# Substitutions in a minibinder against bacterial acylphosphatase

Target, bacterial acylphosphatase: MVSSTSTQKVQITVFGDVQAVGFRFTAIEVARGLGLTGWVRNNRDGSVQIVAEGQKEPLENLITWAKKGPPLARVDEIKTEWQEATGEFYEFQVSYQ

Starting minibinder: QRPRYGVDLEELERFLRKLLEAVGGADASQAERMLRAIRELWRNGERDLDAIFDAAYEAYRRQ

The predicted pose of the binder on its target:
Amino acid sequence: MVSSTSTQKVQITVFGDVQAVGFRFTAIEVARGLGLTGWVRNNRDGSVQIVAEGQKEPLENLITWAKKGPPLARVDEIKTEWQEATGEFYEFQVSYQ
Amino acid sequence: QRPRYGVDLEELERFLRKLLEAVGGADASQAERMLRAIRELWRNGERDLDAIFDAAYEAYRRQ
Repeated sequence: MVSSTSTQKVQITVFGDVQAVGFRFTAIEVARGLGLTGWVRNNRDGSVQIVAEGQKEPLENLITWAKKGPPLARVDEIKTEWQEATGEFYEFQVSYQ
Repeated sequence: QRPRYGVDLEELERFLRKLLEAVGGADASQAERMLRAIRELWRNGERDLDAIFDAAYEAYRRQ
């Protein structure tokens, strides 16, 4: 449990009817409200990908939110991958890559 | 990866209002700027809802 005293990183991939429903809009606002940094993007396969760094509990809250998404989304599945934090992000933004 | 079918401008504006509720709302000036941005893009032929929501977000975050 020493990891709870340091910055952590998670990648979340969201599958379902999740693009063109304001997922990126709401993900940014949720992540910023949780004090997280990172980015969100639409993948070409129709999924939404979120990479976030911050404290473990806010990251877990972001994961919980992503399971439902914005009101117009239908989230069928999410995949989460915890990773080594890099400390490279200073804000939360949309990525267009 | 493909455009949504059946959405018209009135439905798009309803979608936006639901998004605003989900993020804790917006003041009247923010909402008006977002609606103006959406309407202009729609009237100019934009139908990529992700691009429209991106423009709405920029209007929401600006003064």

All structures here were computed rather than measured, so every binding effect is a prediction.

## L19S+Y60W

Binder L19, in helix 1, rested against target G22, while binder Y60, in helix 3, lay against target F25 and E29. Substituting both was a probable large impairment, so the starting sequence remained the working design. The candidate had no reliable modeled pose. Serine may have removed useful nonpolar surface, or tryptophan may have been too bulky.

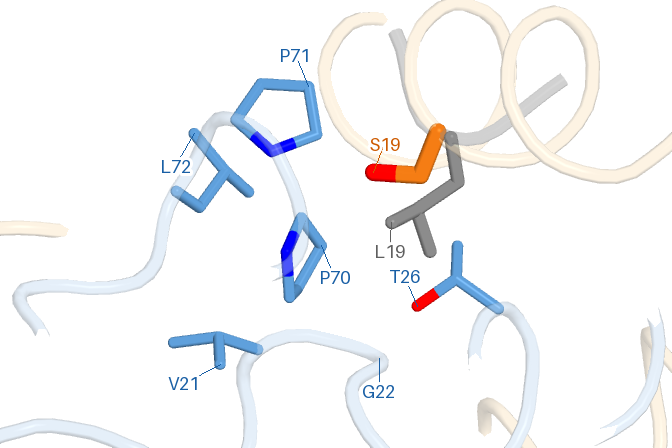
L19S overlaid on the earlier pose near target G22, T26 and P71, with the old side chain gray, the new one orange and target residues blue. Throughout, dashed lines are the polar contacts of just the one model drawn; the text follows the consensus of the predictions, so the two can differ.

## D54A+R61L

In helix 3, binder D54 formed a salt bridge with target R24 and both hydrogen-bonded to and leaned on target Y96. Binder R61 paired with target E29, close to the like charge of target R32. The candidate's predicted affinity decreased sharply. No convincing complex emerged, suggesting that the lost polar interactions outweighed any relief from repulsion.

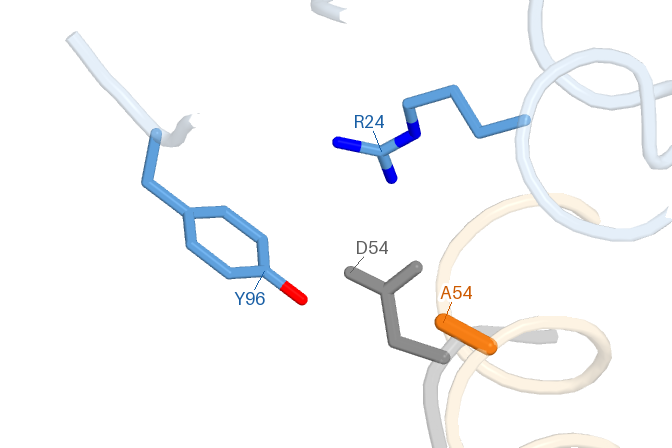
D54A overlaid on the earlier pose beside target R24 and Y96.

## L20F+V23H

In helix 1, binder L20 only grazed target F25, and binder V23 sat against target T26 and E29. The pair was predicted to be strongly affinity-lowering. The binder could not be placed with confidence, perhaps because one or both rings needed more room than the aliphatic side chains had.

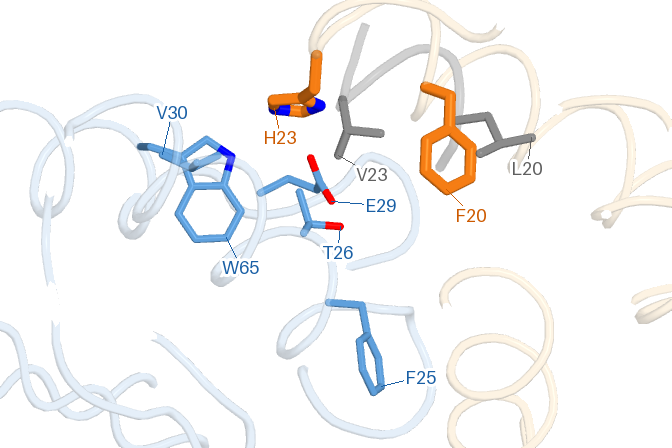
L20F+V23H near target F25, T26, E29 and V30.

## Y57R

Binder Y57, in helix 3, lay across target F25, I28 and E29 and hydrogen-bonded to E29 and R32. Arginine here lowered predicted affinity greatly and left the pose unresolved. Although it could in principle pair with target E29, it probably sacrificed the ring's packing and brought positive charge near target R32.

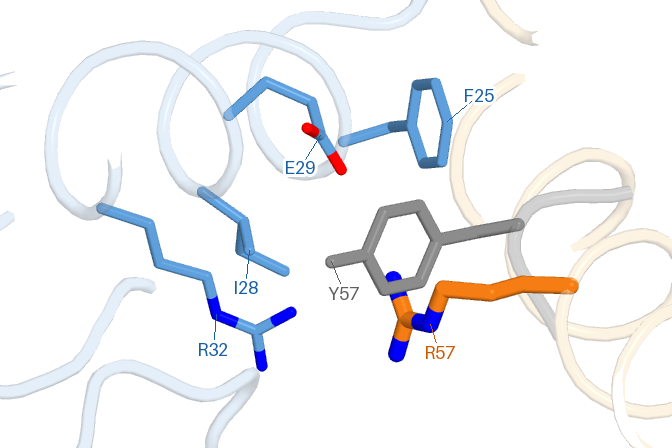
Y57R among target F25, I28, E29 and R32.

## D50N+F53Y

In helix 3, binder D50 touched target A20, hydrogen-bonded to its backbone and to target N42, and paired with target R24. Binder F53 covered the target loop at A20, V21 and G22. Following these substitutions, the binder was expected to bind far less tightly. With no dependable pose, either the lost charge or the added hydroxyl could have been responsible, conservative as both looked.

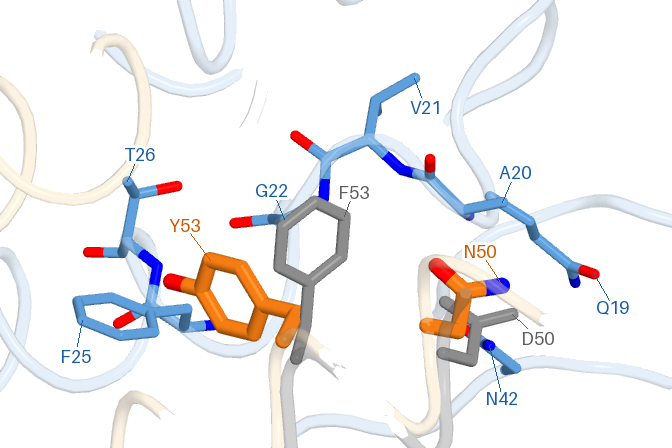
D50N+F53Y overlaid on the earlier pose near target A20, V21, G22 and N42.

## Y60R

This candidate changed only binder Y60, the neighbor of target F25 and E29. It was a probable impairment, and its placement was uncertain. A potential charge pair with target E29 apparently did not make up for the tyrosine ring.

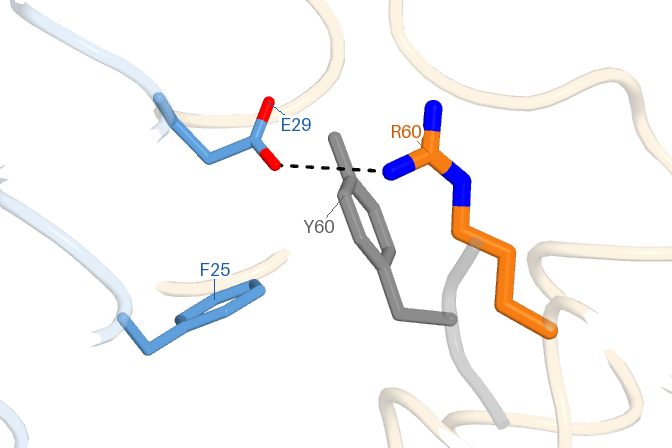
Y60R beside target F25 and E29.

## F15Y+G25I

Binder F15, in helix 1, touched target L72, while binder G25, in a loop, had no consistent partner. Predicted affinity increased, and this candidate became the working design.

Binder Y15 hydrogen-bonded to the backbone of target V21 and L72 and nestled against V21, P71 and L72, while binder I25 reached target E29. Elsewhere, binder L19 left target G22, binder F53 left target A20, and binder D50 lost its salt bridge to target R24. Loops often expose backbone groups that a hydroxyl can satisfy, which plausibly helped, but neither substitution was tried alone.

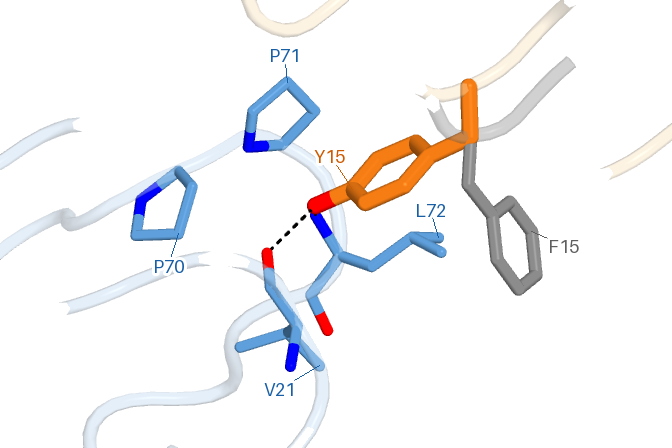
F15Y among target V21, P70, P71 and L72.

## Y15F+V23Y

This pair removed the backbone-bonding hydroxyl of binder Y15 and enlarged binder V23, next to target T26 and E29. It was modeled as strongly affinity-lowering relative to the working design.

Binder F15 retained only target L72, and binder Y23 met target T26 and V30. Binder A22 lost target P71, although binder D50 regained target R24. The missing hydrogen bonds and a shift of helix 1 by the larger ring were both plausible causes.

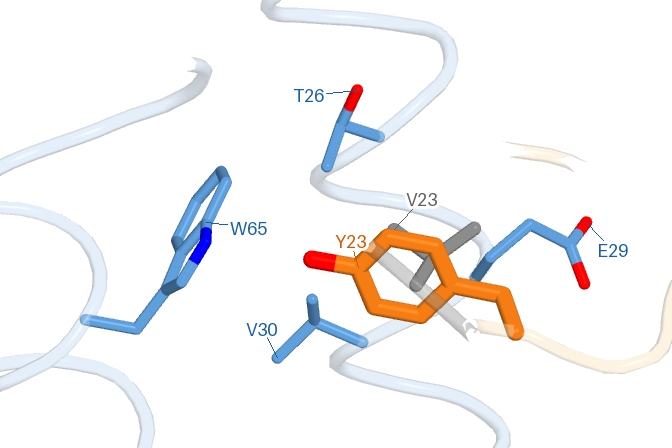
V23Y near target T26, E29, V30 and W65.

## A51E

Binder A51, in helix 3, made no persistent contact with the target. Glutamate kept predicted affinity about the same and was not carried forward. It merely brushed target R24, while binder D54 gained packing against target Y96. The new charge probably lay too far out to form a useful salt bridge.

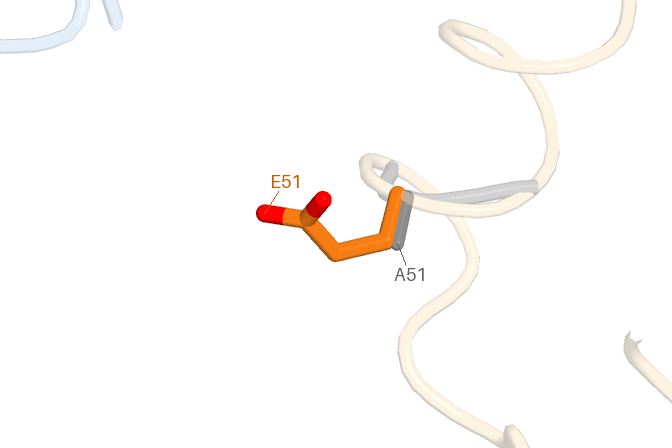
A51E, with no target residue close enough to be drawn.

## D50W

In the working design, binder D50 still touched target A20 and hydrogen-bonded to its backbone and to target N42. With tryptophan there, the binder was expected to bind much less tightly. No trustworthy pose remained. Together with the earlier candidate containing D50N, this suggested a site suited to a compact carboxylate.

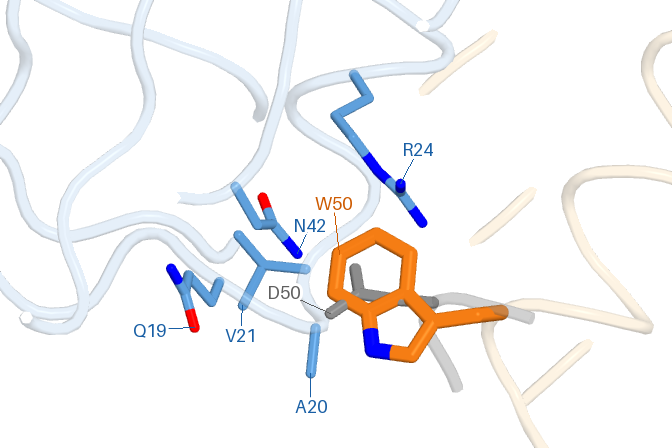
D50W near target Q19, A20, R24 and N42.

## L20D

Binder L20 by now rested against target F25. Replacing it with aspartate was a probable severe impairment. The new residue held no lasting contact, although binder D50 recovered target R24 and binder F53 recovered target A20. A short, charged side chain was likely a poor partner for the phenyl ring and may also have disturbed the binder's core.

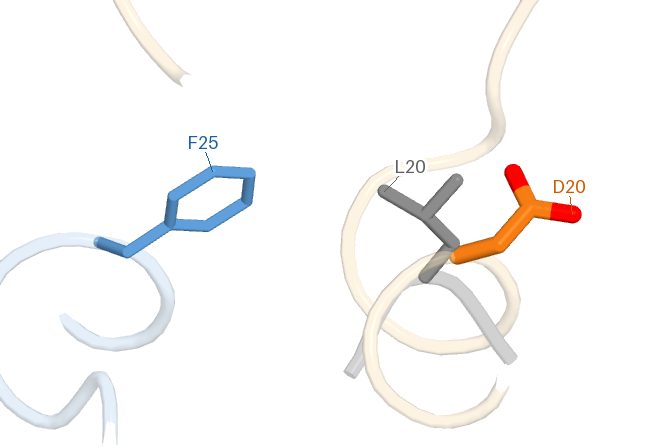
L20D beside target F25.

## P3L

Binder P3, in the N-terminal loop, had no regular contact with the target. The leucine variant's predicted affinity increased, and P3L joined F15Y+G25I in the working design. Binder L3 settled against target L72, which binder Y15 also touched. The longer side chain probably buried more of this nonpolar patch.

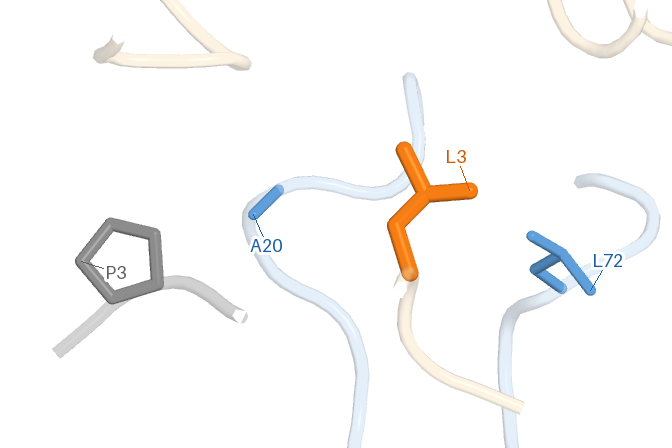
P3L near target A20 and L72, with the old binder overlaid on the new pose.

## L16Y

Binder L16, in helix 1, was another neighbor of target F25. Tyrosine here was predicted to be affinity-lowering. It still touched F25, and binder L19 gained target F25 and P71, but binder M34 lost target F25 and binder Y60 no longer packed against target E29. The larger ring seemed to rearrange a cluster that leucine had fitted better.

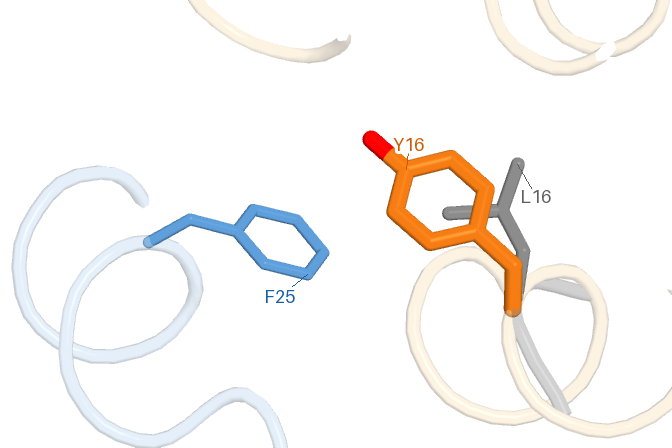
L16Y beside target F25.

## A51E+Y57Q

Binder A51 still lacked a partner, while binder Y57 covered target F25 and I28 and hydrogen-bonded to target E29. Changing both lowered computed affinity greatly.

Binder E51 only skimmed target R24, and binder Q57 kept the tyrosine's partners. Binder Y60 lost a hydrogen bond to target E29, while binder L19 and D50 gained packing. These contacts did not readily explain so large a drop.

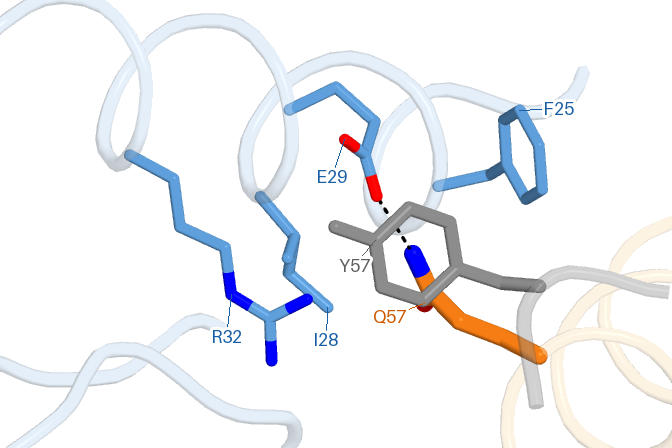
Y57Q, from the paired substitution, near target F25, I28, E29 and R32.

## L3Y+Y15H

Binder L3 and Y15 both touched target L72, with Y15 also bonding to that residue's backbone and to that of target V21. After these substitutions, the binder was expected to bind far less tightly.

Binder Y3 found no stable contact, and binder H15 kept only its packing against target L72. Gains by binder L19 on target F25 and binder D50 on target A20 did not compensate. Histidine was probably too short to reach the backbone groups, though its effect could not be separated from that of L3Y.

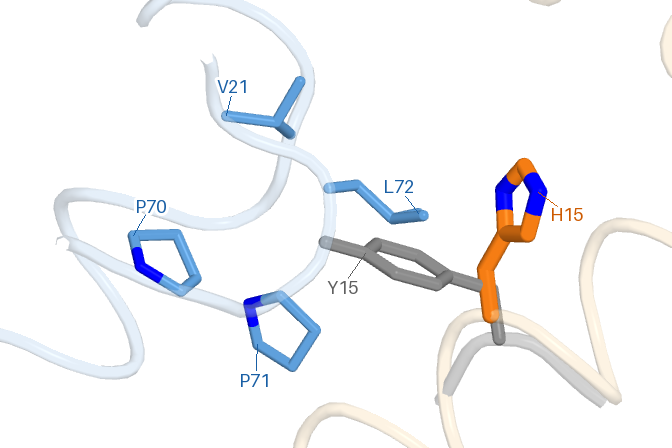
Y15H among target V21, P70, P71 and L72.

## Y57Q

Here binder Y57, against target F25, I28 and E29, was replaced alone. This was a probable impairment, and the working design stood.

Glutamine again kept the same partners, and binder Y60 again lost its hydrogen bond to target E29, despite added packing by binder L19, D50 and D54. As with arginine, the missing aromatic surface was a likely cost. The drop was milder than with A51E+Y57Q, hinting that A51E was not neutral in that setting.

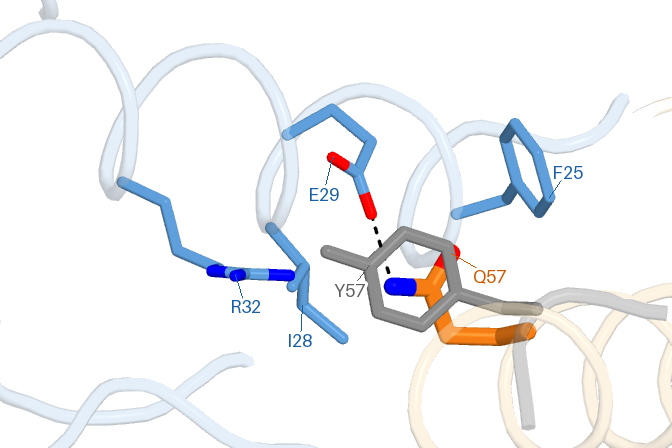
Y57Q alone near target F25, I28, E29 and R32.

## P3L+F15Y+G25I

The best design overall carried these substitutions, had a confidently modeled interface, and was predicted to bind far better than the start.

Final sequence: QRLRYGVDLEELERYLRKLLEAVGIADASQAERMLRAIRELWRNGERDLDAIFDAAYEAYRRQ

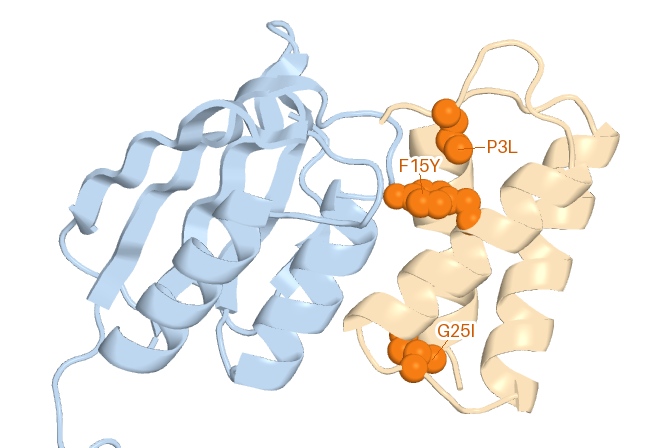
The final complex, with the target pale blue, the binder pale orange and the side chains of P3L+F15Y+G25I as orange spheres.

At the target loops bearing V21, P71 and L72, the predictions favored a binder tyrosine at position 15, able to reach the backbone, and a leucine at position 3. Around target F25, they favored the aliphatic side chains of binder L16 and L20 alongside M34 and the aromatic ring of Y57. Binder V23, I25, Y57 and Y60 surrounded target E29, although the contribution of I25 was never isolated. Binder F53 covered target V21 and G22, and short acidic side chains supplied polar anchors: binder D50 for the target's A20 backbone and N42, and binder D54 for target R24 and Y96.

The predictions argued against greater bulk at binder positions 16 and 50, a negative charge at 20, and flexible polar replacements for the tyrosines at 57 and 60. Rings at position 23 and the loss of Y15 or D54 also fared poorly, though only ever in paired substitutions. The favored candidates added contacts while keeping the nonpolar cluster and acidic side chains in place.